User: What surface does this minibinder cover on the bacterial mercuric resistance operon regulatory protein?

Target: MDTLNNPARLTIGRLSQQAGVGIDTVRFYERRGLLPSPARSPSGYRLYSEDTIARIRFIRRAKGLGFTLDEVENLLRLQDQGGRKSAVRELTERKLIQINAKIDDLQRMRNVLQKLAGECSGKGNVDSCPIIEALSNEDEYDGT

Starting binder: MDLANLSEEEYEELFSRFDDALEALIKELFPGDGEEDDDAVLELFSVGDSAFDSVIRDARRNA

A model of the two together, with the target as the first chain:
Amino acid sequence: MDTLNNPARLTIGRLSQQAGVGIDTVRFYERRGLLPSPARSPSGYRLYSEDTIARIRFIRRAKGLGFTLDEVENLLRLQDQGGRKSAVRELTERKLIQINAKIDDLQRMRNVLQKLAGECSGKGNVDSCPIIEALSNEDEYDGT
Amino acid sequence: MDLANLSEEEYEELFSRFDDALEALIKELFPGDGEEDDDAVLELFSVGDSAFDSVIRDARRNA
């Protein structure tokens, strides 16, 4: 893409506002190498292009899908350098395996809570509630 | 420089100088690149930026 059509004109405050992240997050991403180094104004403050907004949104979406920052760095590197689609697919497939395992874990947790809720009548004092007893008891509820 | 009456350009220049110094300090405290430092590094940027904002806000309030 032609950089002459996307000049660096955003201050960090305006970038932060438009990308929907704190200034601290912008500086942290920059330090981690996830953002290109910004240009500097004649008086020395950082100037960012609108491409940086899109890049921050990419990072946020990838993190929302469960990618670690190291994995996001790899995705950005593949995008920046024109890496193979197979490398992106492989990373995504590994993430899907992780997501499916978490779904299974959450389903087990849901089943335990459903059982405890079914055992509690909702009547009487909390002293006899199996939900309160399970949470108060130091013996961990061993759901499988 | 009058902290209560900064122009936009003066504010950006001052903030950028502060942030450069903060980055240098963070690099000295956390010279490695491990993920285990990510939360601490982000916290330092957060605390530092909040302190900068508080100083400017206090100067404007007392002017």
């Amino acid at each position: 893409m032609d950089t002459l059509n996307n000049p660096a004109r955003l201050t960090i405050g305006r970038l932060s506002q438009q990308a929907g992240v704190g200034i601290d997050t912008v500086r942290f991403y920059e330090r981690r190498g996830l953002l290109p180094s910004p240009a500097r104004s004649p008086s020395g403050y950082r100037l960012y292009s609108e491409d940086t907004i899109a890049r921050i949104r990419f990072i946020r979406r990838a993190k929302g899908l469960g990618f670690t920052l190291d994995e996001v760095e790899n995705l950005l590197r593949l995008q920046d350098q024109g890496g193979r689609k197979s490398a992106v697919r492989e990373l995504t497939e590994r993430k899907l395996i992780q997501i499916n395992a978490k779904i299974d874990d959450l389903q087990r947790m849901r089943n335990v809570l459903q059982k405890l809720a079914g055992e509690c009548s909702g009547k009487g004092n909390v002293d006899s509630c199996p939900i309160i007893e399970a949470l108060s008891n130091e013996d961990e509820y061993d759901g499988t | 420089m009058d902290l209560a009456n900064l122009s936009e350009e003066e504010y950006e220049e001052l903030f950028s100088r502060f942030d450069d110094a903060l980055e240098a300090l963070i690099k000295e405290l956390f010279p490695g690149d491990g993920e285990e430092d990510d939360d601490a590094v982000l916290e330092l940027f957060s605390v530092g930026d909040s302190a900068f904002d508080s100083v400017i806000r206090d100067a404007r309030r007392n002017a």

Advisor: Its two helices cover an arginine-rich face. The first runs from the target's Tyr45 and Ile12 past Arg40, Arg46 and Arg27 to Arg31. The second lies over the target's Asp24, Phe28 and Arg32. All structures and binding outcomes here are computed, with no experiments behind them.

User: The first candidate is D20K/L42R. Binder Asp20 forms salt bridges with target Arg40 and Arg46, while Leu42 rests against target Asp24 and Phe28. What happens?

Advisor: Predicted binding is far weaker, so the starting design remains the parent, the one that candidates build on. No reliable bound arrangement emerges. Adding positive charge against so many arginines probably causes repulsion, though neither substitution is tested alone.

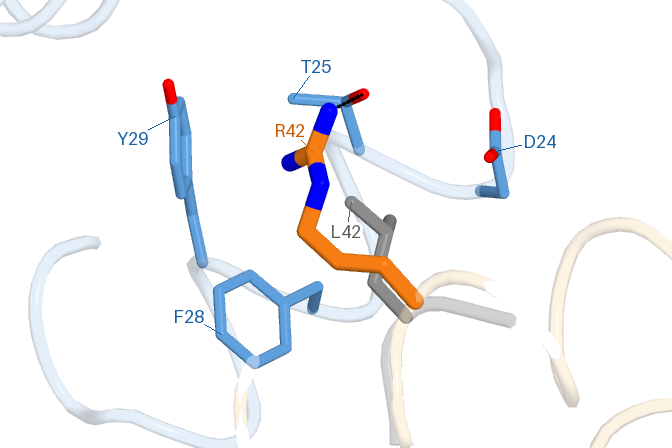
L42R near target Asp24, Thr25, Phe28 and Tyr29, with the old side chain gray, the new one orange and target residues blue. The close-ups each come from a single predicted structure, whose polar contacts are dashed; the text goes by what most predictions agree on, which may be fewer bonds.

User: What about K27E? Binder Lys27 only grazes target Arg31.

Advisor: The modelled interface improves, and this becomes the parent. Glu27 forms a salt bridge with Arg31. Replacing a like charge with an opposite one apparently outweighs a lost hydrogen bond between binder Glu35 and the backbone of target Asp70.

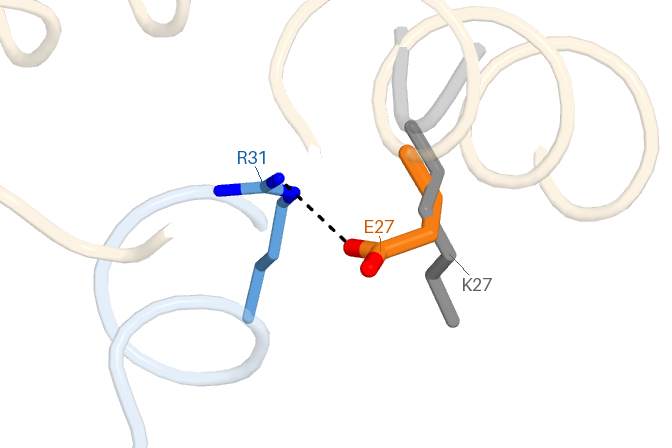
K27E beside target Arg31.

User: And I26T/F45Y? Binder Ile26 leans on target Arg31, and Phe45 sits among target Asp24, Arg27, Phe28 and Arg31.

Advisor: The modelled interface deteriorates sharply, and the parent stays. Thr26 hardly reaches Arg31, and Tyr45 loses it while keeping the other partners. Binder Glu23 also loses its salt bridge to target Arg27, although binder Asp49 gains one. Poorer packing around Arg31 may be the pair's main cost.

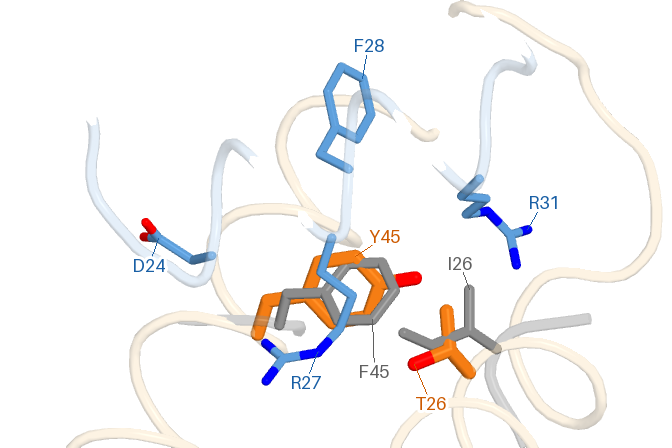
F45Y and I26T with target Asp24, Arg27, Phe28 and Arg31.

User: In the parent, binder Glu23 pairs with target Arg27 and Arg46. How does E23W fare?

Advisor: Predicted binding is weaker, so Glu23 stays. Tryptophan lies against target Glu30 and Arg31, but that packing seems a poor exchange for the salt bridges.

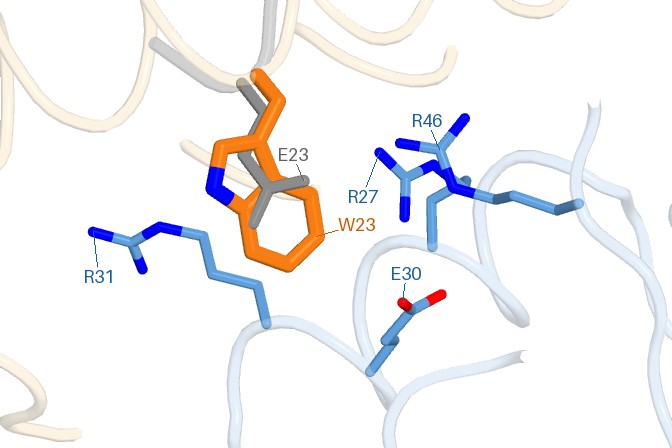
E23W among target Arg27, Glu30, Arg31 and Arg46.

User: D33N/L42F changes binder Asp33, a loop residue brushing target Arg32, and Leu42, over target Asp24 and Phe28. What follows?

Advisor: Stronger predicted binding makes this candidate the parent. Asn33 hydrogen-bonds to the backbone of target Arg31 and rests against Arg32, while binder Gly32 gains a backbone hydrogen bond to Arg31. Phe42 keeps leucine's partners and also reaches target Thr25. A better-seated loop and a broader side chain may both contribute.

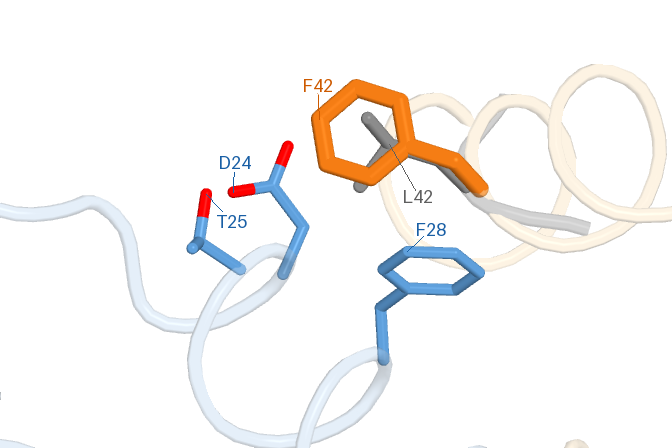
L42F over target Asp24, Thr25 and Phe28.

User: What about E9D/D20F/F42Y/F45I? Binder Glu9 skims target Tyr45, and Asp20 bridges target Arg40 and Arg46. Both phenylalanines touch target Asp24 and Phe28, with Phe42 also reaching Thr25, and Phe45 reaching Arg27 and Arg31.

Advisor: Predicted binding is much weaker, and nothing carries forward. Asp9 and Tyr42 hydrogen-bond to target Tyr45 and Thr25, respectively. However, Phe20 finds no lasting partner and Ile45 misses Arg31, losses that probably dominate.

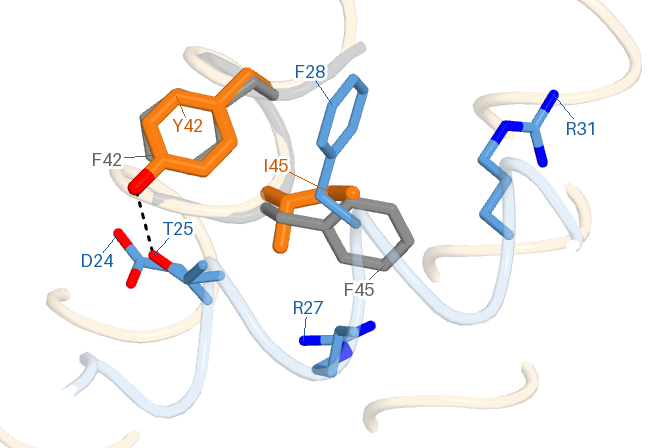
F45I and F42Y with target Asp24, Thr25, Arg27, Phe28 and Arg31.

User: E9N/D20E/E27D/F45L revisits binder Glu9, Asp20 and Phe45, with those same contacts, and shortens Glu27, the partner of target Arg31. How does it compare?

Advisor: The modelled interface deteriorates greatly, leaving the parent in place. Asn9 hydrogen-bonds to target Tyr45 and Asp27 keeps its bridge, but Glu20 loses target Arg46, and Leu45 loses target Asp24 and Arg31. Preserving charge or hydrophobicity may not suffice when shape changes, though the effects cannot be separated.

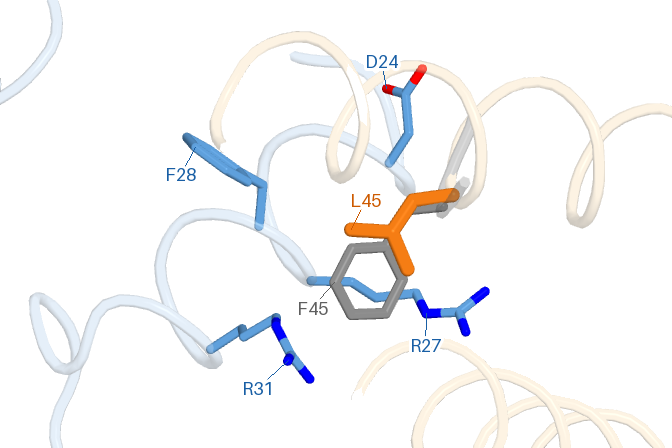
F45L with target Asp24, Arg27, Phe28 and Arg31.

User: And D19P/D49T? Binder Asp19 pairs with target Arg27 and Arg46. Asp49 hydrogen-bonds to the backbone of target Asp24, close to its like charge.

Advisor: Predicted binding is far weaker, and both are dropped. The binder cannot be placed with confidence, so there are no contacts to interpret. Proline removes a charge and may distort the first helix, plausibly swamping any relief of repulsion at position 49.

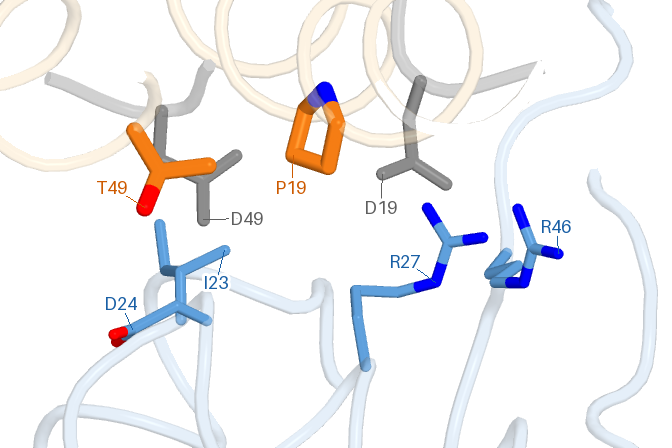
D19P and D49T near target Ile23, Asp24, Arg27 and Arg46.

User: What does F42Y do alone? Binder Phe42 covers target Asp24, Thr25 and Phe28.

Advisor: Predicted binding is about the same, so the parent keeps Phe42. Tyrosine preserves the packing and adds a hydrogen bond to Thr25, which perhaps only repays the cost of taking its hydroxyl out of water.

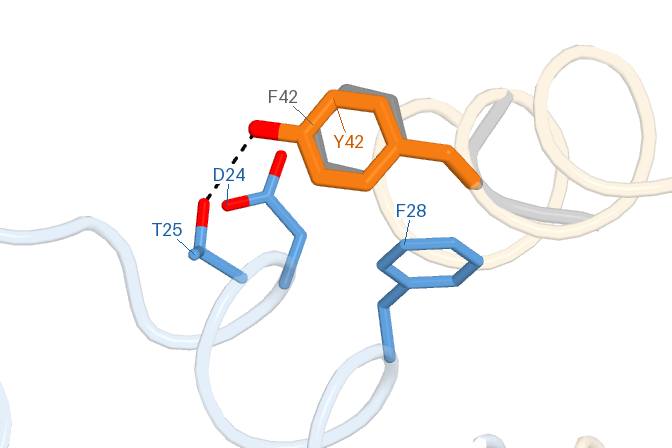
F42Y over target Asp24, Thr25 and Phe28.

User: F15W/F42S alters that same ring along with binder Phe15, which nestles against target Ile12 and Ile23. What is the result?

Advisor: The modelled interface deteriorates severely, and the parent stands. No dependable complex is predicted. Tryptophan may crowd the isoleucines, while serine would give up most of the ring's packing. Either could be responsible.

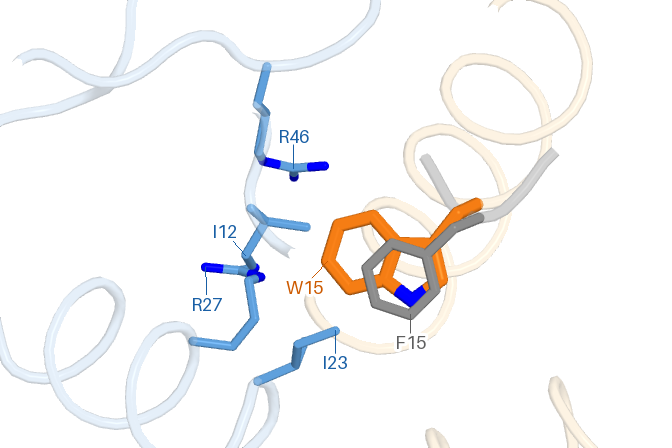
F15W near target Ile12, Ile23, Arg27 and Arg46.

User: How about D19H, where binder Asp19 bridges target Arg27 and Arg46?

Advisor: Predicted binding is much weaker, so Asp19 remains. Histidine still touches Arg27 but forms neither salt bridge, and binder Ser16 and Gly32 each lose a hydrogen bond. A mostly neutral ring seems unable to replace the negative charge.

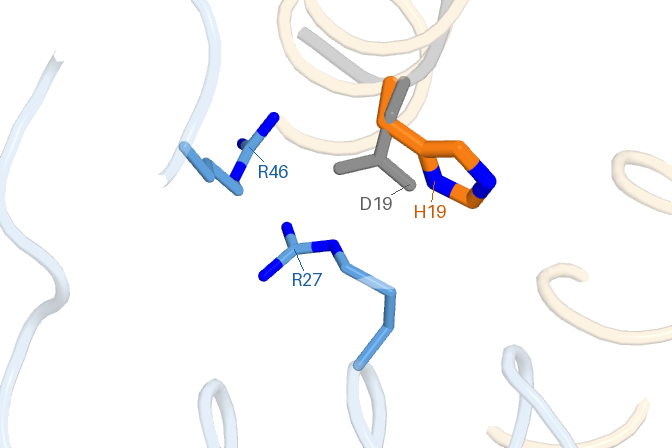
D19H beside target Arg27 and Arg46.

User: What about E12N/E13Q/F30Y/D53Q? Binder Glu12 hydrogen-bonds to target Thr11 and touches Tyr45, and Glu13 grazes target Ser43 and Tyr45. Binder Phe30 makes a backbone hydrogen bond to target Arg31, while Asp53 has no regular partner.

Advisor: The modelled interface improves, and all four enter the parent. Gln13 hydrogen-bonds to Ser43, Asn12 keeps only Tyr45, Tyr30 retains the backbone bond, and Gln53 stays unengaged. Binder Glu9 gains a hydrogen bond to Tyr45, and Asp49 trades its bond to target Asp24 for packing against target Ile23. A better fit around Ser43 and Tyr45 may explain the gain, but no single substitution can claim it.

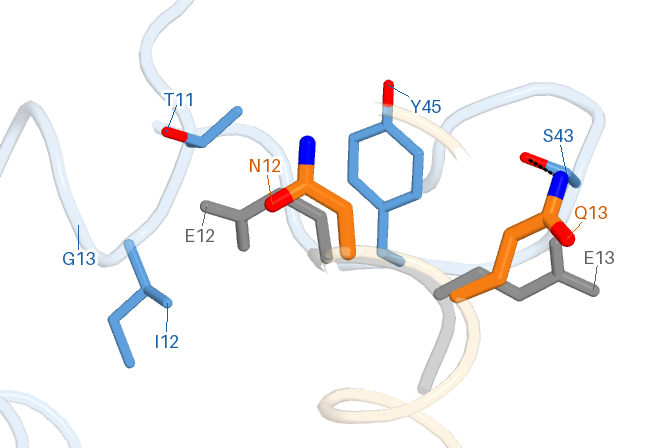
E12N and E13Q near target Thr11, Ser43 and Tyr45.

User: And Y30F/P31I/V41L/F42Y? Binder Tyr30 has that backbone bond to target Arg31, which Pro31 brushes. Val41 touches target Phe28, and Phe42 covers target Asp24, Thr25 and Phe28.

Advisor: This candidate has weaker predicted binding and is set aside. Leu41 reaches Arg31 and Tyr42 bonds to Thr25, but binder positions 30 and 31 disengage, and Ile26, Gly32 and Asn33 lose contacts. Since F42Y alone changes little, the other substitutions probably unseat the loop.

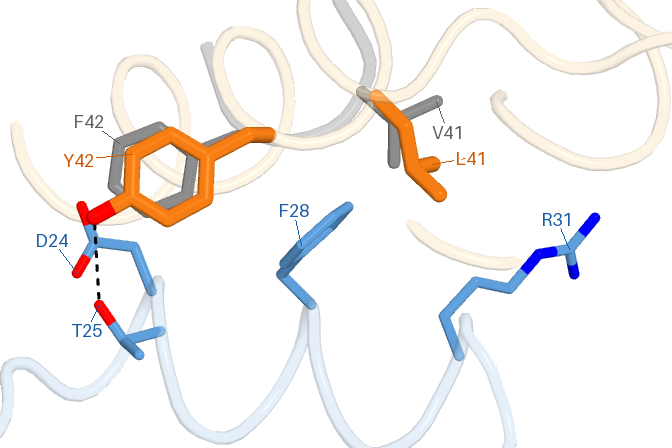
F42Y and V41L with target Asp24, Thr25, Phe28 and Arg31.

User: Binder Glu9 now hydrogen-bonds to target Ser43 and Tyr45 and lies against the latter. What does E9D do?

Advisor: The modelled interface is of similar quality, and Glu9 stays. Aspartate keeps only the hydrogen bond to Tyr45, suggesting that the other contacts add little.

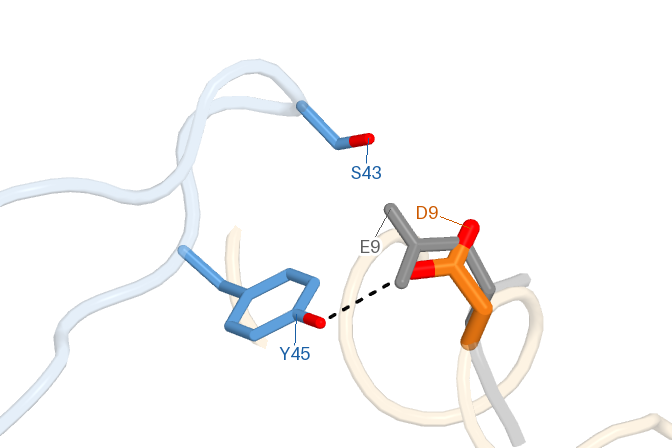
E9D beside target Ser43 and Tyr45.

User: How does S7T/E9D/F42L/V47I compare? Binder Ser7 and Val47 make no lasting contact, Glu9 bonds to target Ser43 and Tyr45, and Phe42 covers target Asp24, Thr25 and Phe28.

Advisor: Predicted binding is essentially unchanged, so the parent is retained. Thr7 and Ile47 remain unengaged, Asp9 bonds to both partners, and Leu42 loses Thr25. Leucine's adequacy here cautions against crediting the earlier D33N/L42F gain to the ring alone.

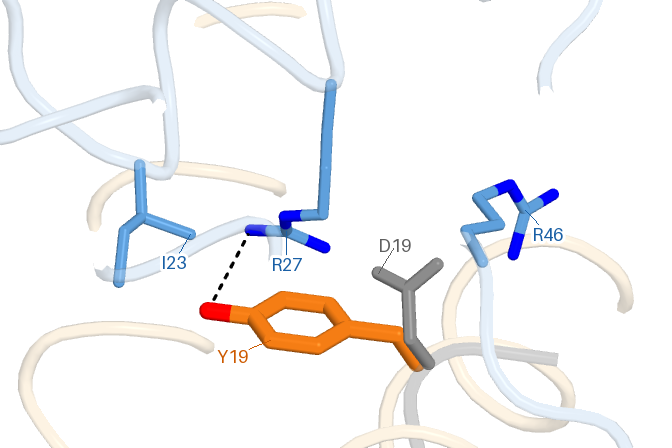
D19Y, a separate substitution, near target Ile23, Arg27 and Arg46.

User: In that separate candidate, D19Y replaces binder Asp19, the partner of target Arg27 and Arg46 in the same parent. What happens?

Advisor: The modelled interface deteriorates markedly, and Asp19 is kept. Tyrosine lies against target Ile23 and Arg27 without either salt bridge. As with histidine, packing apparently cannot replace the charge.

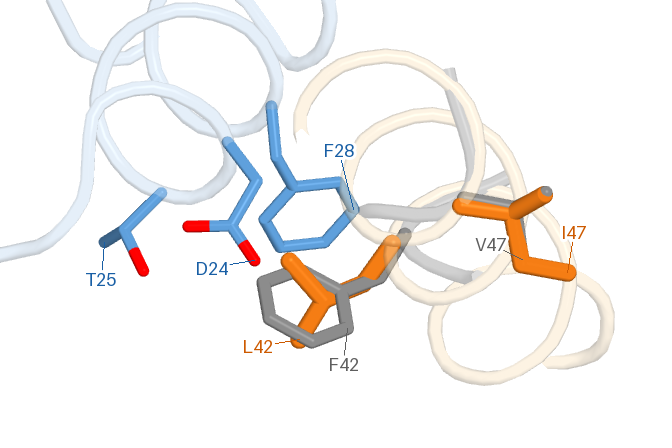
F42L and V47I, from the preceding candidate, with target Asp24, Thr25 and Phe28.

User: What about E23D/P31E/E35K/V41L? Binder Glu23 now bridges target Arg27 and Arg31, Pro31 skims Arg31, Glu35 sits against the like-charged target Asp70, and Val41 touches target Phe28.

Advisor: Predicted binding is weaker, and the parent holds. Asp23 adds a bridge to target Arg46 and Leu41 reaches Arg31, but Glu31 finds no partner and Lys35 scarcely meets Asp70. Binder Tyr30, Gly32 and Asn33 lose contacts, which may outweigh the gains. Both candidates that combine V41L with replacing Pro31 disturb this loop, so either change could be the cause.

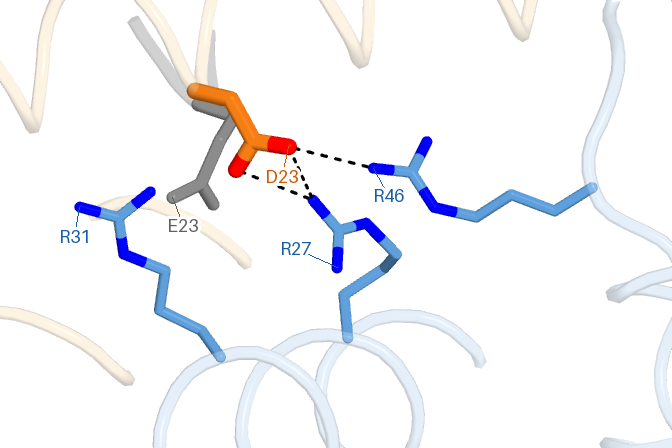
E23D among target Arg27, Arg31 and Arg46.

User: Which design is best overall, and what does this target want?

Advisor: The best carries E12N/E13Q/K27E/F30Y/D33N/L42F/D53Q, and its predicted binding is far stronger than the starting design's.

Final binder: MDLANLSEEEYNQLFSRFDDALEALIEELYPGNGEEDDDAVFELFSVGDSAFQSVIRDARRNA

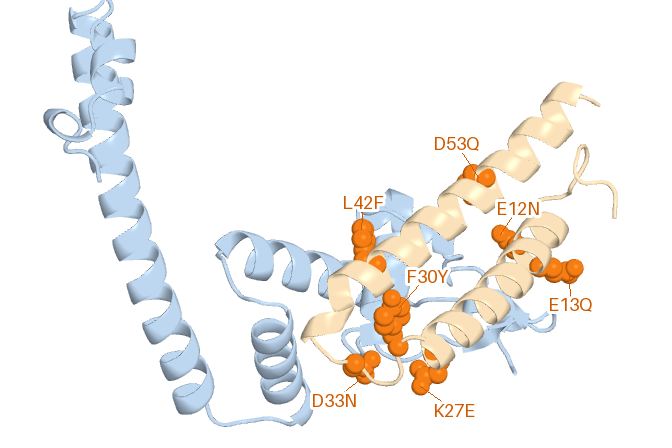
The final complex, with the target pale blue, the binder pale orange and side chains that differ from the start as orange spheres.

The predictions favor an acidic first helix, with binder Asp19, Asp20, Glu23 and Glu27 meeting target Arg27, Arg31, Arg40 and Arg46. Single substitutions support this at positions 19, 23 and 27. On evidence from combined changes, they also favor binder Phe15 against the target's isoleucines, Ile26 and Phe45 against target Arg31, and a loop seated on target Arg31 and Arg32. Binder position 42 accepts phenylalanine, tyrosine or apparently leucine, while polar residues at 9, 12 and 13 suit target Ser43 and Tyr45. The predictions argue against replacing the central acids with rings, proline or positive charges, altering Phe45, or gaining side-chain contacts at the expense of the loop's backbone hydrogen bonds.